# Design review: a minibinder against a winged helix-turn-helix regulator

Target sequence: MNLLLNSDLTTRGLPKPTDPSSGCDLGCKEKLFGNLADRARLRILETLCEGAKTVEQVATATGLTLASVSVELERLVDCGCVRPKRTLHSLFYLLNTPRFLELEAVADEFLAASFKAPEMPRYD

Starting binder sequence: MEEIIELIINLKREALRILKRAAEREGDDRIERPIFLLDILMMEAERKFEELRRGENEEETEREIIIDIMGFARLYDRARELLRRIRRNQ

A model of the two together, with the target as the first chain:
Amino acid sequence: MNLLLNSDLTTRGLPKPTDPSSGCDLGCKEKLFGNLADRARLRILETLCEGAKTVEQVATATGLTLASVSVELERLVDCGCVRPKRTLHSLFYLLNTPRFLELEAVADEFLAASFKAPEMPRYD
Amino acid sequence: MEEIIELIINLKREALRILKRAAEREGDDRIERPIFLLDILMMEAERKFEELRRGENEEETEREIIIDIMGFARLYDRARELLRRIRRNQ
Repeated sequence: MNLLLNSDLTTRGLPKPTDPSSGCDLGCKEKLFGNLADRARLRILETLCEGAKTVEQVATATGLTLASVSVELERLVDCGCVRPKRTLHSLFYLLNTPRFLELEAVADEFLAASFKAPEMPRYD
Repeated sequence: MEEIIELIINLKREALRILKRAAEREGDDRIERPIFLLDILMMEAERKFEELRRGENEEETEREIIIDIMGFARLYDRARELLRRIRRNQ
């Protein structure tokens, strides 16, 4: 299961943990982090950590317009970060994997350890 | 400006009806999600149009409707392109 990766890696299933710096692994990581390097997409993903949500619920939680949320959610579906779930009357979006919470936690640890320069407000 | 916005909303509503009819012929679940989103955006634009008719925050409401119309257009184009690809794979 490739949780934060897009379709380029789904064909293999289980990644090996030990390959250092292969060109394919680095390129896939670059794509993943590039897809995550967007404030609106990160806000949407963080909202989905609370559970599955409709477009309206995401818009309310993020303060983004329904139009913007709709476009970004479909982009997140295309890249594999989010999956849709239809019920009889509703369309929900949910994280493709719960491990996004772990990624956020590690990022927080990096920021806390690496950025001890408090005069710079860069904790986005 | 109100009359122009109403005309655009009516045209987009009809375009959505045509897209839905075309999508039903294909029976592919991949097109159903964009259509559902387009329905949501249409309802939101219609709700804001009613606010505009009441004169509530006219300038802000007009701007928001224009944003919704532009977002609808992007998702509509995406849905049409997806439908074309589905047809080619038939």

The target was a winged helix-turn-helix transcriptional regulator from a Verrucomicrobiota bacterium, possibly a single domain of it. The site combined a helical surface, including Val55, Leu66, Ala67, Ser70, Glu74 and Asp78, with the strand residues Pro84, Arg86, Leu91 and Tyr93. The 90-residue binder initially met it mainly through helix 2, with Arg78 reaching across from helix 3.

Every structure described here, and every gain, loss or tie, was computed rather than measured. Substitutions always refer to the binder.

## Trial 1: Positions 28, 40, 66 and 68

The short version for p.Asp28Glu, p.Ile40Leu, p.Ile66Met and p.Asp68Asn together was a prediction of much weaker binding than the starting design. The variant could not be placed reliably on the target. Beforehand, Ile40 in helix 2 had grazed target Glu56 and Leu66, and Asp68 in helix 3 had grazed target Ala67. The binder's loop residue Asp28 and helix 3 residue Ile66 had no lasting contacts. These faint interactions did not explain the loss, and no single substitution could be blamed.

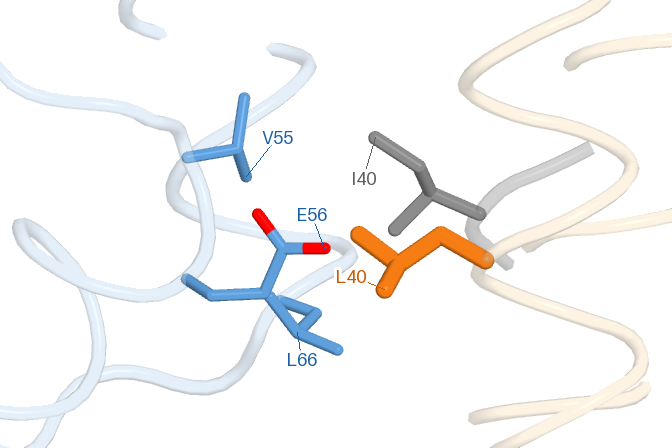
The p.Ile40Leu substitution laid onto the earlier pose near target Val55, Glu56 and Leu66, with the old side chain gray, the new one orange and target residues blue. Throughout, dashed lines are the polar contacts of just the one model drawn; the text goes by what most predictions agree on, which may be fewer bonds.

## Trial 2: Positions 33, 36, 37 and 68

Predicted affinity for the variant combining p.Arg33Phe, p.Phe36Met, p.Leu37Phe and p.Asp68Glu fell sharply, again with no dependable pose. In helix 2, Arg33 had formed a salt bridge with target Glu74, Phe36 had rested on target Ser90 and Leu91, and Leu37 had lain against target Val55, Ser70, Glu74 and Leu91. Reshaping so much of that face probably spoiled the fit, though the individual effects were inseparable. The starting design remained the running best.

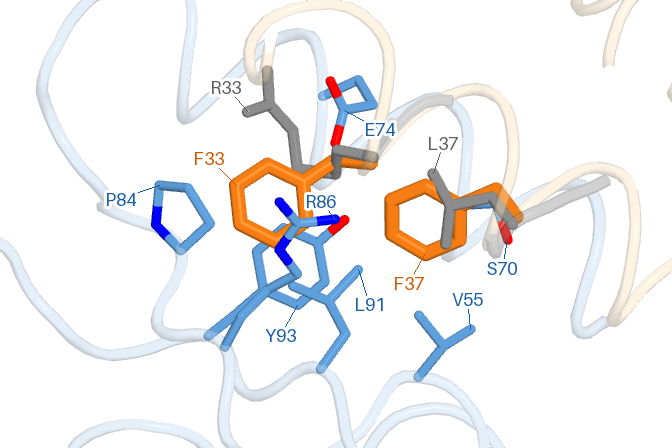
The p.Arg33Phe and p.Leu37Phe substitutions laid onto the earlier pose, with target Val55, Ser70, Glu74, Pro84, Leu91 and Tyr93.

## Trial 3: Position 37

Computed affinity following p.Leu37Tyr turned out far lower, and the substitution was dropped. With no trustworthy complex, the new contacts were unknown. Leucine had fitted among target Val55, Ser70, Glu74 and Leu91, so a plausible inference was that this space could not take a longer, rigid aromatic ring. The phenylalanine in trial 2 was consistent with that reading.

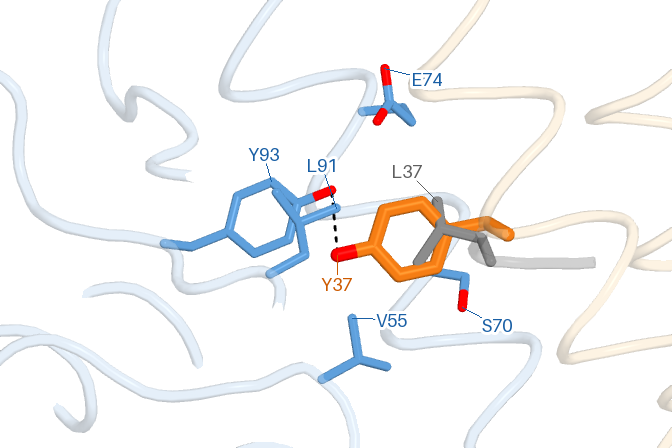
The p.Leu37Tyr substitution with target Val55, Ser70, Glu74, Leu91 and Tyr93.

## Trial 4: Position 68

In the presence of p.Asp68Asn, modelled binding appeared enhanced, and the variant became the running best. Asparagine only brushed target Ala67, as aspartate had. Further along helix 3, however, binder Arg74 came to rest on target Val71, and binder Leu75 on target Ser70. Removing a negative charge while keeping nearly the same shape may have let the helix settle closer. Evidently this substitution alone had not caused the loss in trial 1.

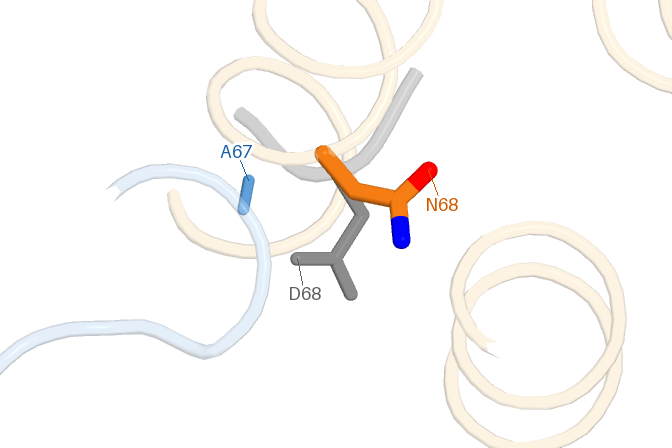
The p.Asp68Asn substitution beside target Ala67.

## Trial 5: Position 33

For p.Arg33Tyr, the verdict was likely better binding, and it joined Asn68 in the running best. Arginine had touched target Pro84, Leu91 and Tyr93 and paired with target Glu74. Tyrosine gave up the salt bridge and kept only Pro84 and Leu91, nonpolar surfaces that plausibly suited a flat ring.

Neighbouring contacts shifted too. Binder Leu37 traded target Glu74 and Leu91 for Tyr93, binder Ile40 gained target Val55, and binder Leu41 reached target Ser70 as binder Leu75 left it. The benefit may have come partly from this reseating of helix 2.

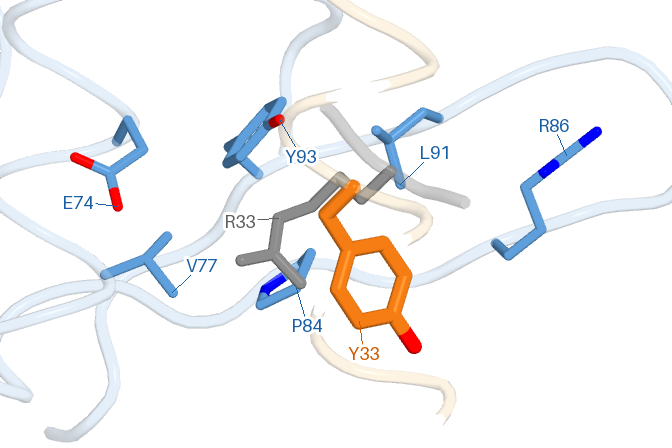
The p.Arg33Tyr substitution with target Glu74, Pro84, Arg86, Leu91 and Tyr93.

## Trial 6: Position 44

Predicted affinity for the p.Glu44Gln variant dropped steeply, and no convincing pose emerged, so glutamate stayed. In helix 2, Glu44 had leaned on target Leu66 without forming a salt bridge. Glutamine is almost the same size and should have been able to do likewise, which left the result unexplained by the contacts.

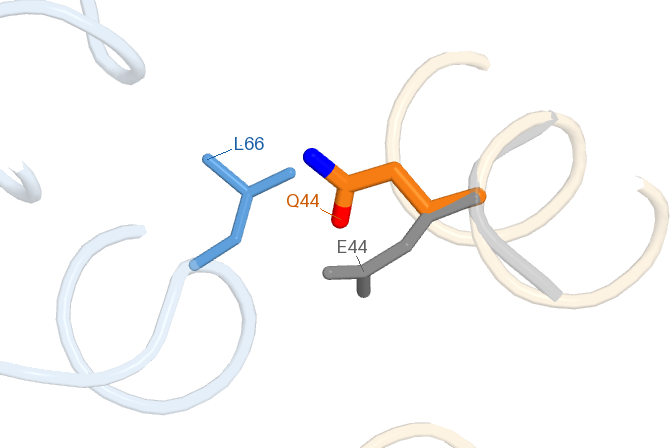
The p.Glu44Gln substitution laid onto the earlier pose beside target Leu66.

## Trial 7: Position 67

After p.Ile67Glu, computed affinity turned out about the same, and the running best stood. Isoleucine in helix 3 had touched Thr65 in a target loop. Glutamate kept that contact and added a hydrogen bond to it. Binder Arg74 also gained a salt bridge with target Glu72, while binder Ile40 lost target Val55. The new polar interactions may only have repaid the lost packing and the cost of shedding water.

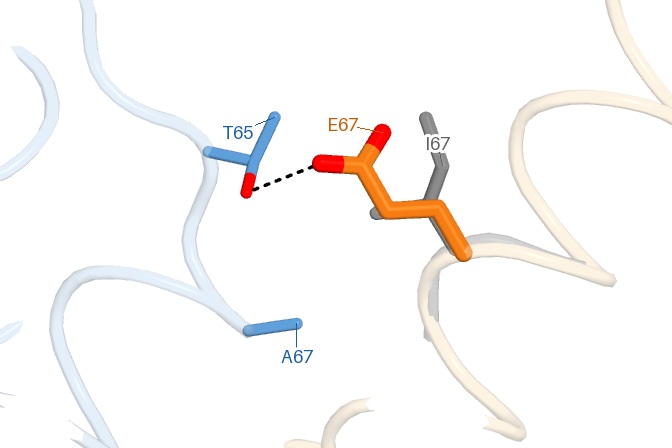
The p.Ile67Glu substitution with target Thr65 and Ala67.

## Trial 8: Position 40

With p.Ile40Lys, modelled binding appeared essentially unaffected, and isoleucine was retained. It had lain against target Val55 and Leu66. Lysine kept Val55 but exchanged Leu66 for contact and a salt bridge with target Glu56. Its hydrocarbon stem and charged tip seemingly suited this boundary between nonpolar and acidic surface about as well.

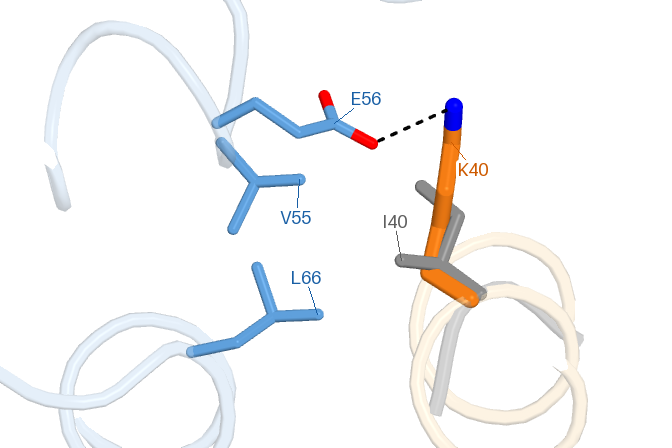
The p.Ile40Lys substitution with target Val55, Glu56 and Leu66.

## Trial 9: Positions 36, 74, 76 and 80

Taken together, p.Phe36Ile, p.Arg74Glu, p.Tyr76His and p.Arg80Ile meant likely better binding, and all four entered the running best. Ile36 in helix 2 sat against target Arg86 and Leu91, as phenylalanine had, and binder Glu32 gained packing against Arg86. In helix 3, the binder's new Glu74 kept arginine's contact with target Val71 and added a salt bridge to target Arg75. Positions 76 and 80 made no persistent target contact before or after. The charge reversal was an attractive explanation, since it put an acid beside a basic residue, but this trial did not isolate it.

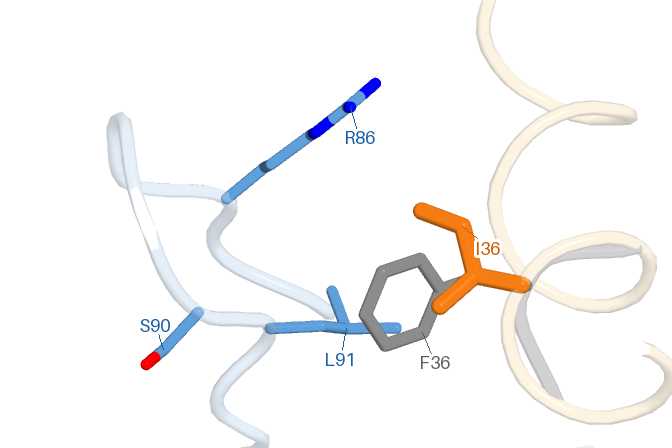
The p.Phe36Ile substitution with target Arg86, Ser90 and Leu91.

## Trial 10: Position 42

Predicted affinity for the p.Met42Ile variant stayed about level, so it was not carried forward. Although position 42 lay in helix 2, neither side chain engaged the target steadily. Exchanging one hydrophobic residue for another away from the contact face apparently mattered little.

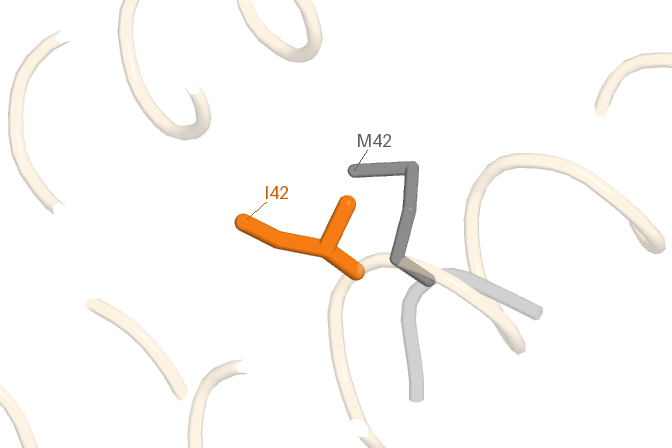
The p.Met42Ile substitution, with no target residue close enough to draw.

## Trial 11: Position 40

Following p.Ile40Lys on the updated running best, computed affinity again proved roughly unchanged. As in trial 8, lysine held target Val55, released Leu66 and paired with Glu56. Seeing the same exchange in a second background supported the idea that the two arrangements were of similar value. Isoleucine stayed.

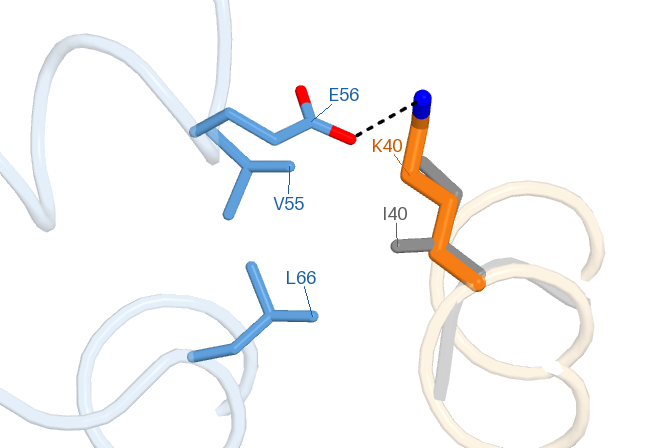
The p.Ile40Lys substitution beside target Val55, Glu56 and Leu66.

## Trial 12: Position 74

In the presence of p.Glu74Trp, modelled binding appeared diminished, and glutamate was kept. Tryptophan spread over target Val71, Glu74 and Arg75 but could not preserve the salt bridge to Arg75. Binder Leu75 regained target Ser70, while binder Glu32 lost its packing on target Arg86. Binder Arg78 drew away from target Arg75, losing both contact and a close approach of like charges. This charged patch seemed to favor a complementary charge over broader coverage, though the other shifts could have contributed.

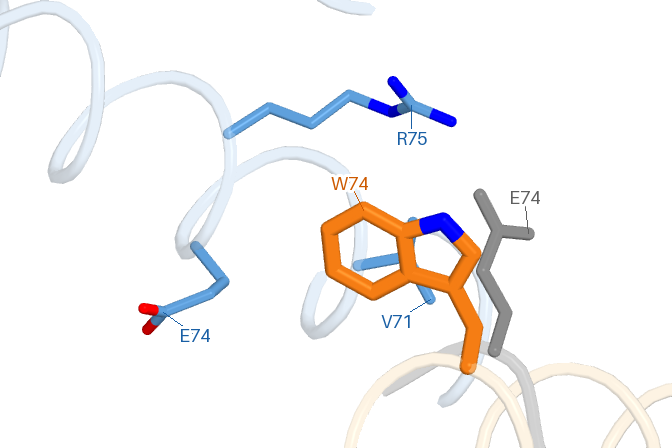
The p.Glu74Trp substitution with target Val71, Glu74 and Arg75.

## Trial 13: Position 43

The short version for p.Met43Ala was likely no change in binding, and the running best kept methionine. Neither residue at this helix 2 position held a stable contact with the target. Removing most of the side chain without apparent cost suggested that the interface did not depend on it.

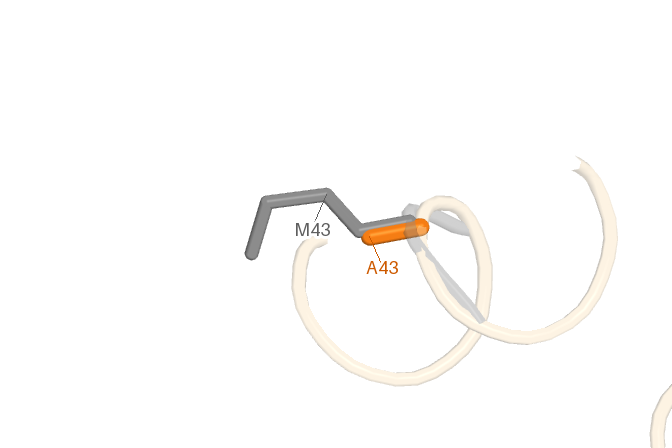
The p.Met43Ala substitution, with no target residue near enough to show.

## Trial 14: Position 32

Predicted affinity for the p.Glu32Asp variant held steady, and it was not adopted. Glutamate in helix 2 had both lain against target Arg86 and formed a salt bridge with it. The shorter aspartate retained only the salt bridge, suggesting that the extra packing added little.

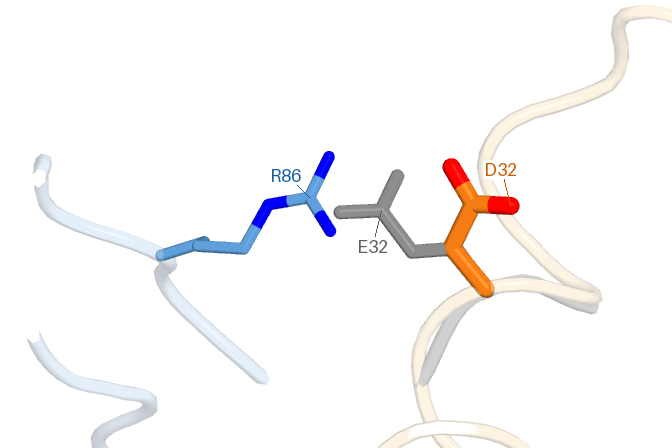
The p.Glu32Asp substitution beside target Arg86.

## Trial 15: Position 37

Computed affinity following p.Leu37Tyr came out far below that of the running best, with no credible pose, so leucine remained. By then it sat against target Val55, Ser70 and Tyr93. Despite that altered environment, the result matched trial 3, strengthening the inference that tyrosine was too bulky or too polar for the space.

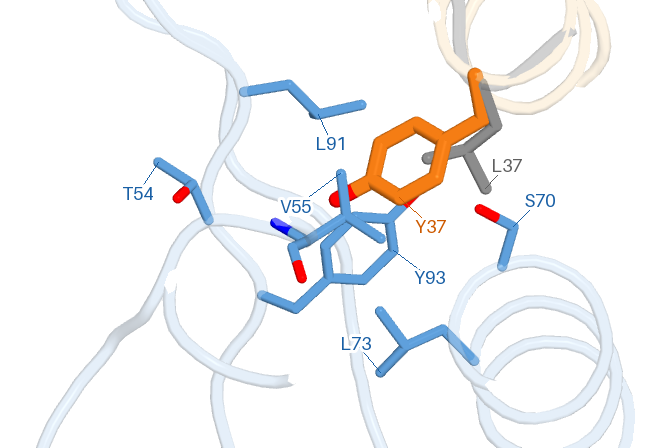
The p.Leu37Tyr substitution laid onto the earlier pose, with target Thr54, Val55, Ser70, Leu73, Leu91 and Tyr93.

## Trial 16: Position 77

With p.Asp77Arg, modelled binding appeared largely unaffected, and aspartate stayed. Neither side chain at this helix 3 position made sustained contact with the target. That probably explained why even a charge reversal went unnoticed.

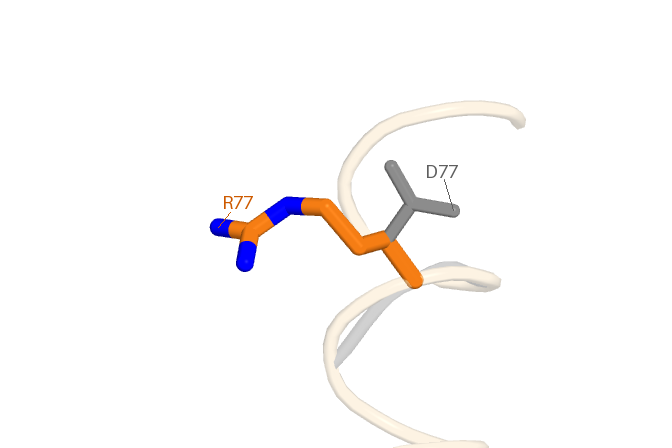
The p.Asp77Arg substitution, with no target residue close enough to draw.

## Trial 17: Position 44

For p.Glu44Asp, the forecast was no real change in binding, leaving the running best as it was. Aspartate still reached target Leu66 despite being a methylene shorter, so this contact did not seem to require glutamate's full length.

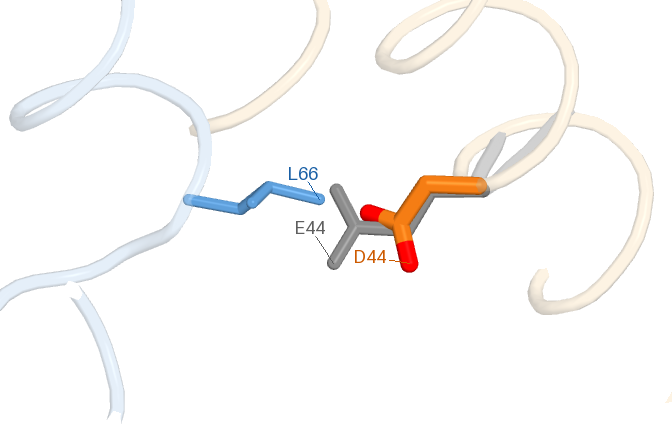
The p.Glu44Asp substitution beside target Leu66.

## Trial 18: Position 44

Predicted affinity for the p.Glu44Gln variant stayed about the same, and glutamate was retained. Glutamine preserved the contact with target Leu66. The same substitution had been very damaging in trial 6, before the trial 9 substitutions were present. The later design may have been more tolerant, or the earlier prediction less stable, but the contacts could not settle this. A negative charge here was evidently not a general requirement.

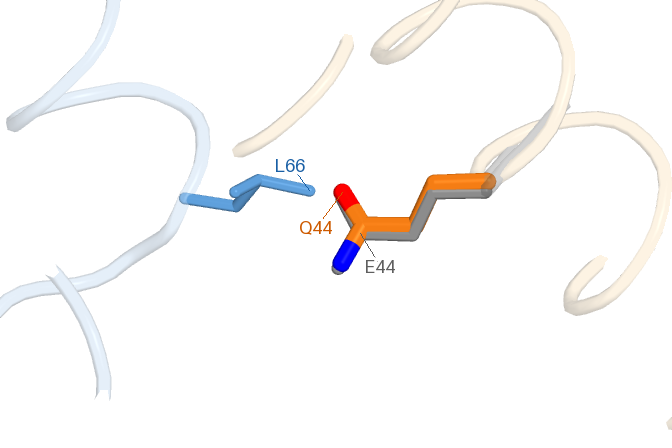
The p.Glu44Gln substitution beside target Leu66.

## The final design and what the target favored

The overall best was the trial 9 design, carrying p.Arg33Tyr, p.Phe36Ile, p.Asp68Asn, p.Arg74Glu, p.Tyr76His and p.Arg80Ile. It was predicted to bind far better than the starting design, with a confidently modelled interface.

Final binder sequence: MEEIIELIINLKREALRILKRAAEREGDDRIEYPIILLDILMMEAERKFEELRRGENEEETEREIIINIMGFAELHDRAIELLRRIRRNQ

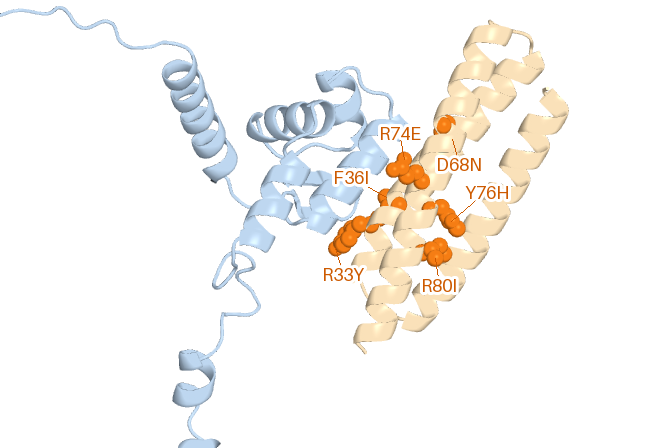
The whole final complex, with the target pale blue, the binder pale orange and side chains that differ from the start as orange spheres.

The predictions favored a largely nonpolar face on helix 2. Binder Tyr33 covered target Pro84 and Leu91, Ile36 met target Arg86 and Leu91, and Leu41 lay against target Leu66, Ala67 and Ser70. Binder position 37 was best left as leucine, against target Val55, Ser70 and Tyr93.

Around that face, they favored complementary charges: an acid at binder position 74 facing target Arg75, and either acid at position 32 facing target Arg86. Binder Arg78 paired with target Glu74 and Asp78, and binder Arg85 with Asp78, although neither was varied. At binder position 68, neutral asparagine was preferred to aspartate.

Binder positions 40 and 67 accepted charged replacements without predicted gain, and positions 42, 43 and 77 were indifferent to the substitutions tried. The choices to avoid were tyrosine, and probably other aromatic rings, at binder position 37, and tryptophan in place of the acid at 74. Glutamine at binder position 44 called for caution, since it was tolerated in only one of the two backgrounds.